# Designing a nanobody against a FeoA domain-containing protein

The target is a FeoA domain-containing protein from Proteinivoraceae.

Target sequence: MFLSDCKRGDKVEIVDITDNWGRTVVIPFGIVKGSKVICQAVIPNGPVVIKKGQGTIALGYPLASKILVKRRWG

Starting nanobody, numbered sequentially along the chain: QVKLEESGGGSVQTGGSLRLTCAASGRGFIITGMGWFRQAPGKEREFVSGINFLLNITGYADSVKGRFTISRDNAKNTVDLQMNSLKPEDTAIYYCAAVAARYSGGILYISMYWGQGTQVTVSS

Predicted structure:
Amino acid sequence: MFLSDCKRGDKVEIVDITDNWGRTVVIPFGIVKGSKVICQAVIPNGPVVIKKGQGTIALGYPLASKILVKRRWG
Amino acid sequence: QVKLEESGGGSVQTGGSLRLTCAASGRGFIITGMGWFRQAPGKEREFVSGINFLLNITGYADSVKGRFTISRDNAKNTVDLQMNSLKPEDTAIYYCAAVAARYSGGILYISMYWGQGTQVTVSS
Repeated sequence: MFLSDCKRGDKVEIVDITDNWGRTVVIPFGIVKGSKVICQAVIPNGPVVIKKGQGTIALGYPLASKILVKRRWG
Repeated sequence: QVKLEESGGGSVQTGGSLRLTCAASGRGFIITGMGWFRQAPGKEREFVSGINFLLNITGYADSVKGRFTISRDNAKNTVDLQMNSLKPEDTAIYYCAAVAARYSGGILYISMYWGQGTQVTVSS
């Protein structure tokens, strides 16, 4: 599923970023394959707010819709 | 909020050159990267070239390596794409793209923005 498909409270792991440019530009913010994040808010067709470590990041829909994730139980 | 303006498109013959320019602006935003995508009729938009401003990393699609050069003005949010040895298959609408970040209210907002596109046509 894409990060844009998450629901509040979902624990997810980034599987792939399907846009090469998008992958490159989010790396400095720690958004890479294997990153574990919690979806804190999802605005329909809008930003996805995630928590990664102690940081809170809002990803606009153009980026969030290109990030593949899998649900985590841990 | 983030505006992109492309220029420099046009028509050339095979083997010719064109230089595209893009300027990004956005109040309260920091532009963290800029690049170029292209879309030919009936095809999906594809990555051409880009610069990550934070890591100072430059990338090219395999189909343009050695022929296209992307550069930025260190003092400005502008990038240029020098396109040499142009081929008919380079014909497309070329779109400038930017990644911009804004920190507000304890939240780091990051998104990607697109220009309106500029036509490049390479004739035989």

Every structure and outcome here is a computed prediction, and none comes from an experiment.

## L55I

Q: The starting nanobody is our reference, the design to beat. Its CDR2 residue L55 rests against target P28. What happens with the branched isomer, isoleucine?

A: The mutation is predicted to be harmless but no help, so the reference stays. I55 only grazes P28, suggesting that a close fit here is dispensable.

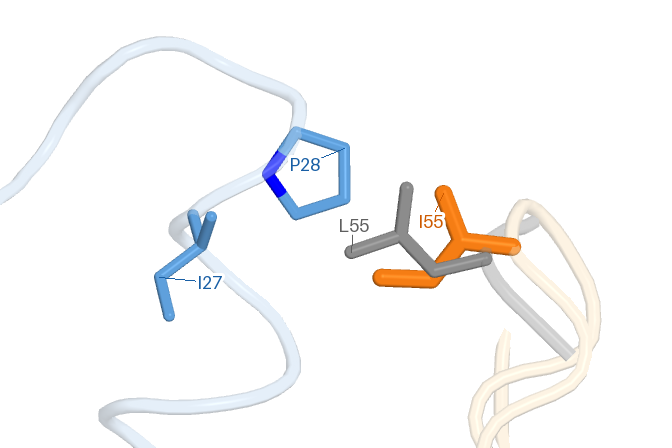
L55I beside target I27 and P28, with the old side chain gray, the new one orange and target residues blue. Only one of the repeated predictions is pictured each time, with dashes for its possible hydrogen bonds; some don't hold up in repeat predictions, and the text doesn't count them.

## G33A

Q: In the binder's CDR1, G33 hardly reaches W21, a tryptophan in a target helix. What does adding a methyl group do?

A: It brings a large predicted gain, and this design becomes the reference. A33 sits against W21, although binder M112 loses its contact with target L63. The methyl probably fills a gap beside the ring, burying more nonpolar surface.

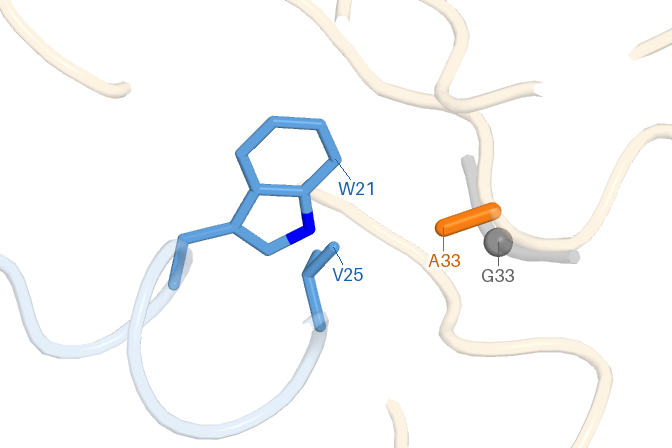
G33A with target W21 and V25.

## G106P

Q: Binder G106, in CDR3, just brushes target T56. How does rigid proline fare in place of flexible glycine?

A: The mutation is computed to be neutral and is not kept. P106 makes the same faint contact, and the loop apparently accommodates the restraint.

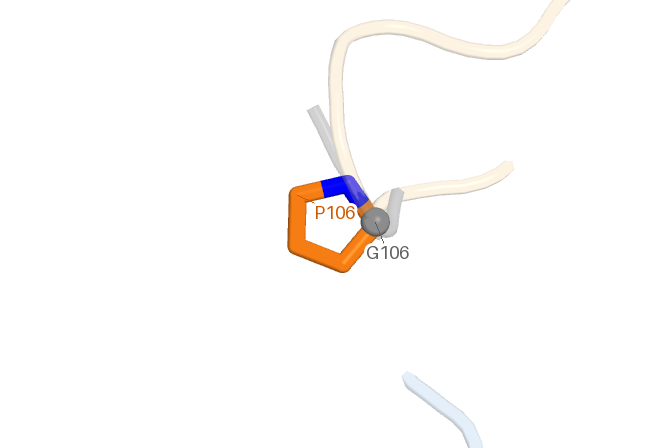
G106P, with no target residue near enough to draw.

## L108Y

Q: In CDR3, L108 leans on target F29 while its backbone hydrogen-bonds to that of target strand residues T56 and A58. What if it becomes tyrosine?

A: This is predicted to be harmful, so leucine stays. The backbone bonds survive, but Y108 trades F29 for target I57, which binder I107 now also meets. Leucine likely fits against F29 in a way the larger ring cannot.

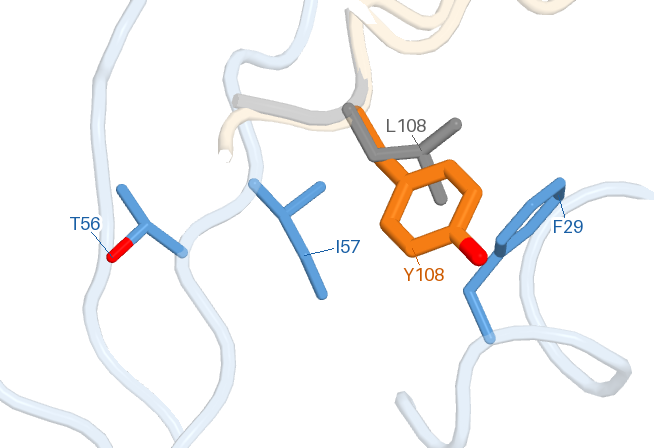
L108Y with target F29, T56 and I57.

## M34T

Q: Binder M34, in CDR1, has only a glancing contact with target W21. Does a shorter, polar threonine make a difference?

A: The mutation is computed to be favorable and joins A33 in the reference. T34 still only skims W21, so the contacts do not explain the gain.

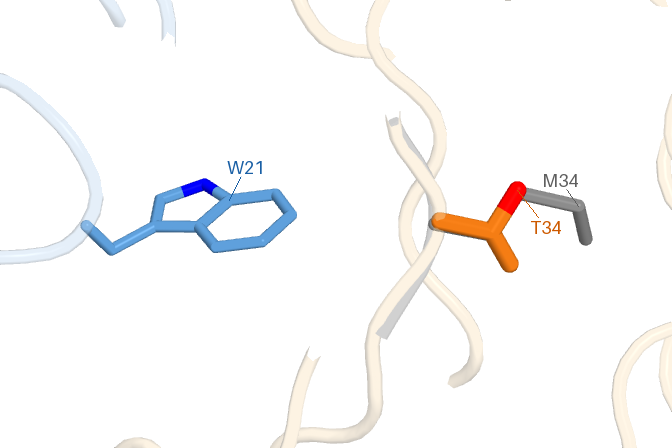
M34T beside target W21.

## T34N

Q: With binder T34 at the fringe of target W21, what follows from exchanging its hydroxyl-bearing side chain for asparagine's amide?

A: There is no predicted gain or loss, and T34 is retained. N34 is just as marginal to W21. Either small polar residue seems acceptable here.

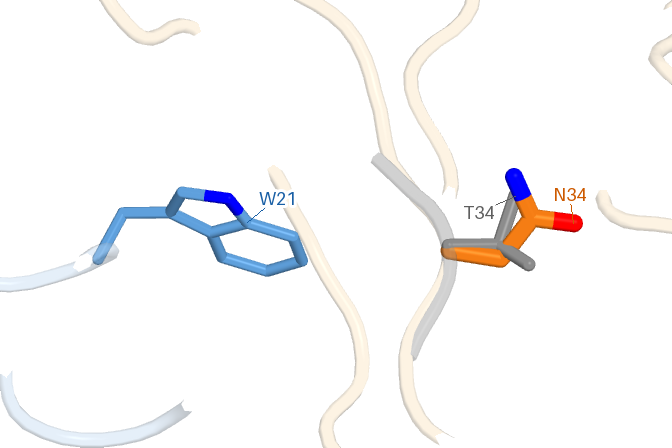
T34N beside target W21.

## A33G alongside T34

Q: Binder A33 lies against target W21. Now that its neighbor is threonine, what does returning to glycine do?

A: The predicted loss is large, and alanine stays. G33 scarcely reaches W21, and a contact gained between binder Y109 and target P47 does not compensate. Removing the methyl presumably reopens the gap beside the tryptophan.

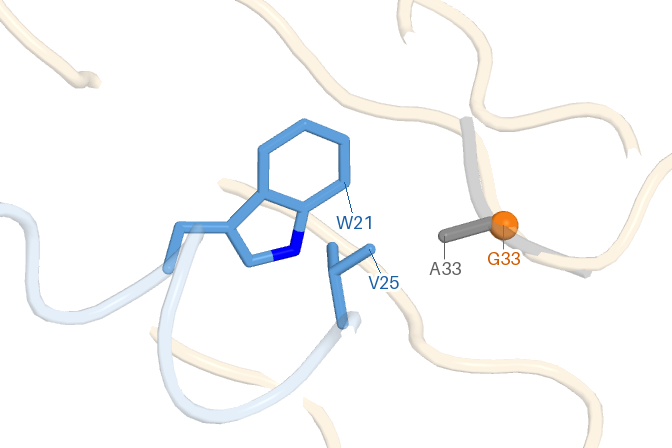
A33G with target W21 and V25.

## L54N

Q: In CDR2, L54 covers target loop residues P28 and F29. Asparagine is similar in size but polar. How does it compare?

A: It is computed to be unfavorable, leaving the reference unchanged. N54 keeps P28 but loses F29, probably because an amide is a poor partner for this oily patch.

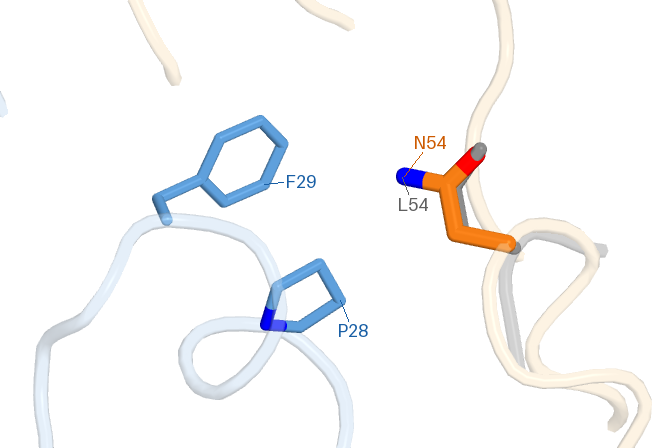
L54N with target P28 and F29.

## Y109F

Q: The binder's Y109, in CDR3, contacts A58 on the target strand. What is the effect of removing its hydroxyl?

A: Removal is predicted to be harmless, though it is not adopted. F109 touches both A58 and target P47, while binder I110 loses contact with target I57. The hydroxyl appears to contribute little.

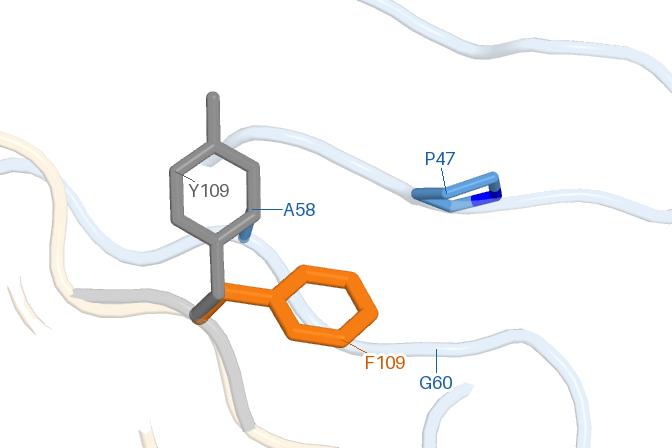
Y109F with target P47, A58 and G60.

## I57Q

Q: The binder has an I57 of its own, in CDR2, with no lasting contact to the target. What happens when it becomes the longer, polar glutamine?

A: The prediction is essentially unchanged, and so is the reference. Q57 finds no consistent partner either, which likely explains why its polarity matters little.

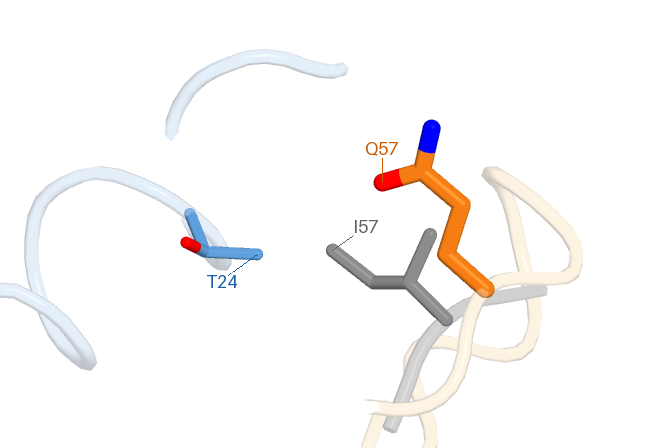
Binder mutation I57Q near target T24.

## L54F

Q: Binder L54 meets the rings of target P28 and F29. How does phenylalanine, with a ring of its own, do there?

A: The result is a predicted loss, so L54 remains. F54 touches both residues and binder Y109 picks up target P47, so the contacts alone give no explanation. A broad, flat ring may suit the space less well than a compact aliphatic group.

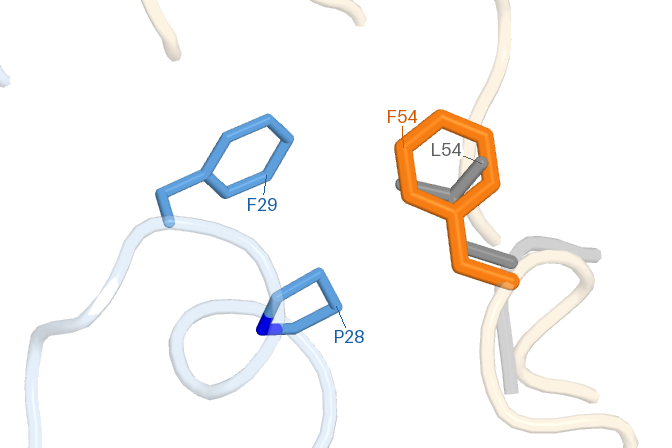
L54F with target P28 and F29.

## N52Y

Q: In CDR2, N52 forms a hydrogen bond to the backbone of target T24. What comes of putting a bulky tyrosine here?

A: The mutation is predicted to be very helpful, and the reference now carries Y52 with A33 and T34. In place of the hydrogen bond, Y52 spreads across target W21, T24 and V25, and binder T32 gains contact with target F29. Covering this largely nonpolar helical surface probably outweighs the lost bond.

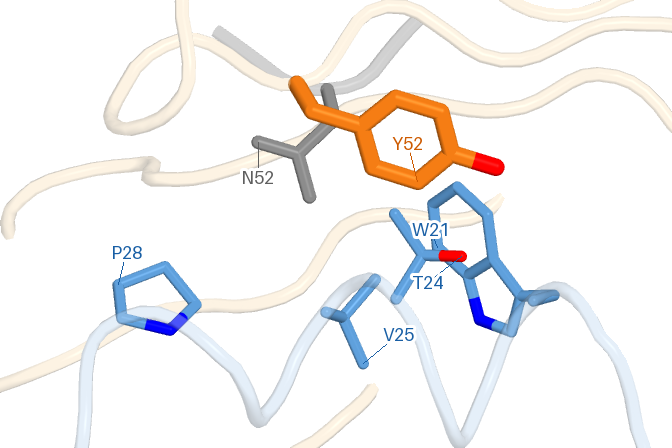
N52Y with target W21, T24, V25 and P28.

## G106K

Q: Binder G106 still lies at the edge of target T56. Does a long, positively charged lysine change anything?

A: It is computed to be neutral, and glycine stays. K106 only brushes T56, while binder Y109 gains target P47. Since proline is also tolerated, this position seems peripheral.

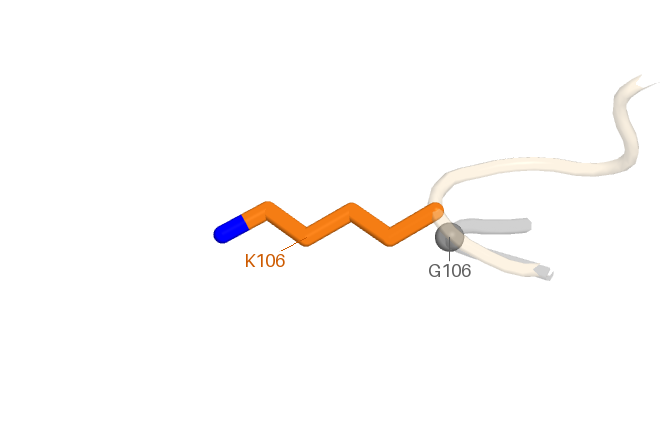
G106K, with no target residue close enough to show.

## Y52L

Q: Binder Y52 spans target W21, T24 and V25. How does leucine, hydrophobic but smaller, compare?

A: Leucine is computed to be strongly unfavorable, so Y52 is kept. L52 holds W21 and T24 but misses V25, though binder I110 gains target L63. Hydrophobicity alone seems insufficient: tyrosine offers a reach and a flat face that leucine and asparagine cannot match.

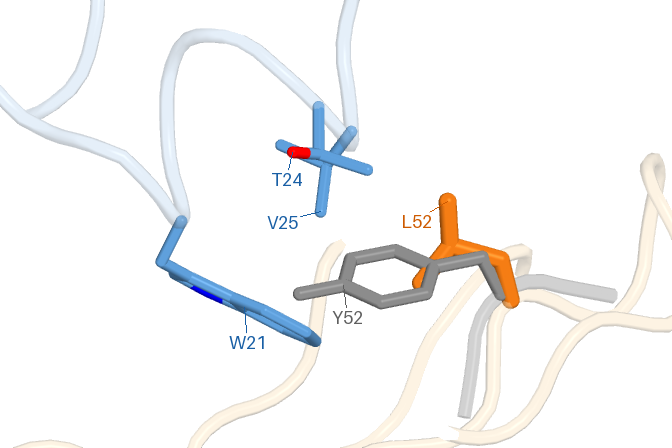
Y52L with target W21, T24 and V25.

## A33G alongside Y52

Q: Binder A33 now shares target W21 with Y52. What does removing the alanine's methyl do in this setting?

A: It is predicted to be very harmful, and A33 stays. G33 only grazes target W21 and V25. Binder Y52 trades W21 for target P28, and binder L54 and L55 lose target F29 and P28, respectively, although binder I110 gains target L63. The methyl may therefore help to seat CDR2 as well as touching W21.

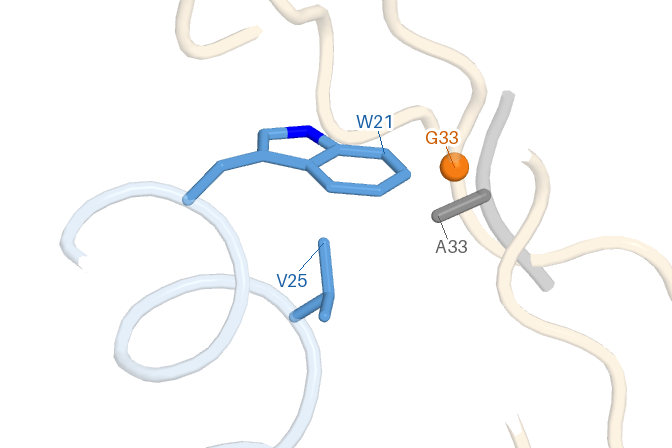
A33G beside target W21 and V25.

## I57L

Q: In the current reference, binder I57 makes a faint contact with target T24. What if it becomes leucine?

A: Neither gain nor loss is predicted, and the reference stands. L57 has no persistent target contact, so the brush with T24 is probably worth little.

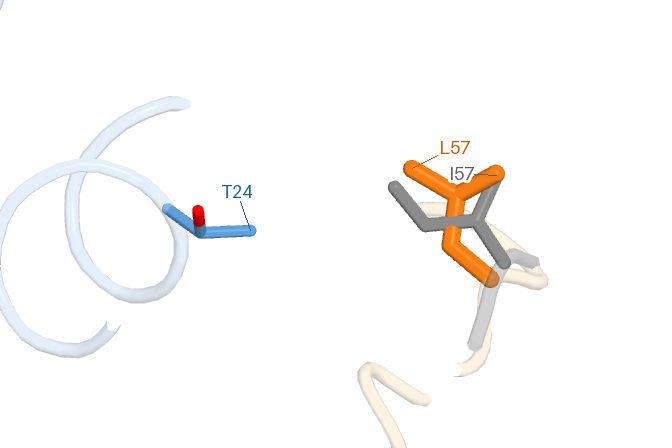
Binder mutation I57L near target T24.

## I110D

Q: In CDR3, I110 nestles among target F29, I57 and L59, and shares backbone hydrogen bonds with target A58 and G60. How does aspartate fare?

A: A large predicted loss follows, and I110 is retained. The model cannot place this design reliably, so its contacts are unknown. Burying a negative charge among nonpolar side chains would be costly, which is the likely cause.

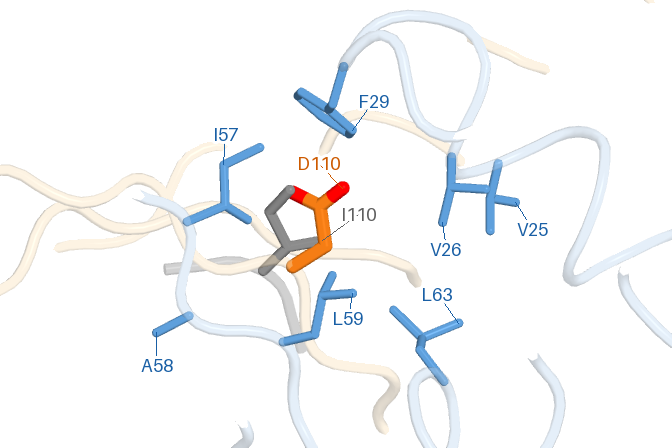
I110D laid onto the reference's pose, with target V25, V26, F29, I57, A58, L59 and L63.

## L55Y

Q: Binder L55 now rests on target I27 and P28. What does enlarging it to tyrosine do?

A: The mutation is computed to be highly unfavorable and is dropped. Y55 keeps both partners and binder I110 gains target L63. However, binder T32 and L54 lose target F29, and binder M112 loses L63. The bulky ring may push the rest of the interface out of place.

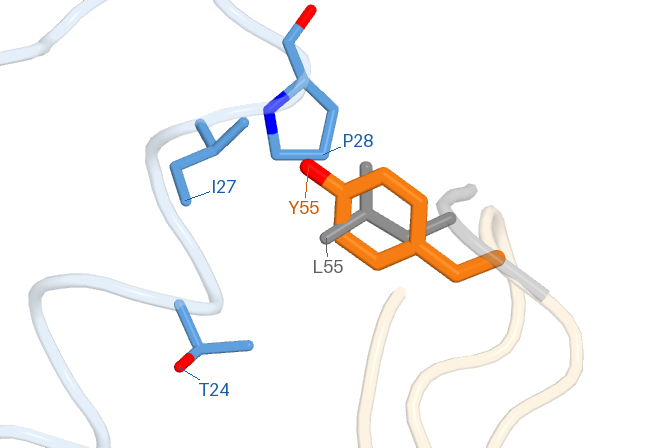
L55Y with target T24, I27 and P28.

## L54I

Q: Binder L54 still lies over target P28 and F29. What happens when isoleucine moves the branch closer to the backbone?

A: The swap is predicted to be harmless, with no advantage, so leucine stays. I54 keeps both contacts. Given the losses with asparagine and phenylalanine, the position appears to prefer a medium-sized aliphatic side chain.

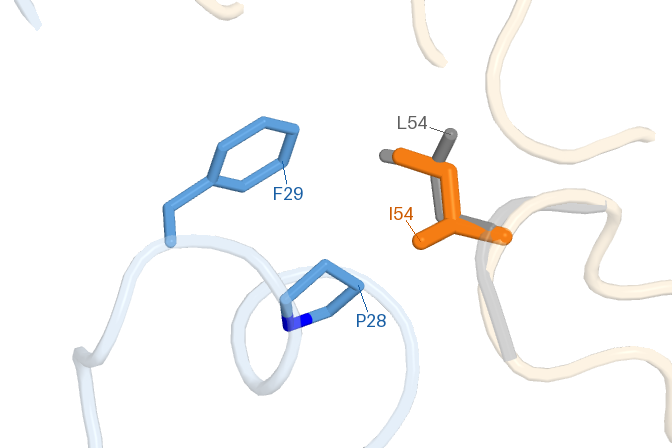
L54I with target P28 and F29.

## G33A, M34T and N52Y together

The best design overall carries these three mutations and shows a large predicted gain over the starting nanobody.

Final sequence: QVKLEESGGGSVQTGGSLRLTCAASGRGFIITATGWFRQAPGKEREFVSGIYFLLNITGYADSVKGRFTISRDNAKNTVDLQMNSLKPEDTAIYYCAAVAARYSGGILYISMYWGQGTQVTVSS

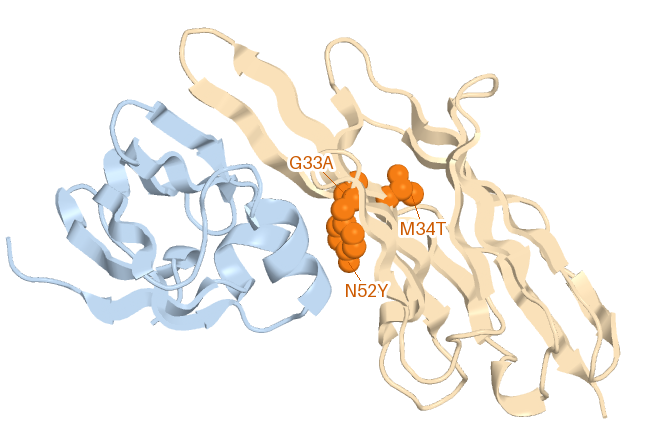
The whole final complex, with the target pale blue, the binder pale orange and the side chains that differ from the start as orange spheres.

## What this target wants from a binder

The predictions favor close nonpolar coverage of target W21, T24 and V25. On the binder, that means alanine at 33 and tyrosine at 52, with framework F37 and F47 and CDR3 V99 and M112 also surrounding W21. Threonine or asparagine is preferred to methionine at 34, for reasons the contacts do not reveal.

Around target I27, P28 and F29, the predictions favor leucine or isoleucine at binder positions 54 and 55. Along the target strand, binder L108 and I110 supply modelled backbone hydrogen bonds while their aliphatic side chains meet target F29. Binder 109 accepts tyrosine or phenylalanine, and binder 57 and 106 tolerate every replacement tried.

The binder changes predicted to weaken binding most are glycine at 33, shrinking Y52 to leucine or asparagine, tyrosine at 55 and aspartate at 110. Asparagine at 54 and aromatic rings at 54 or 108 are also disfavored. Among the positions tried, adding a ring is predicted to pay only at 52, where it can lie across the target's helical surface.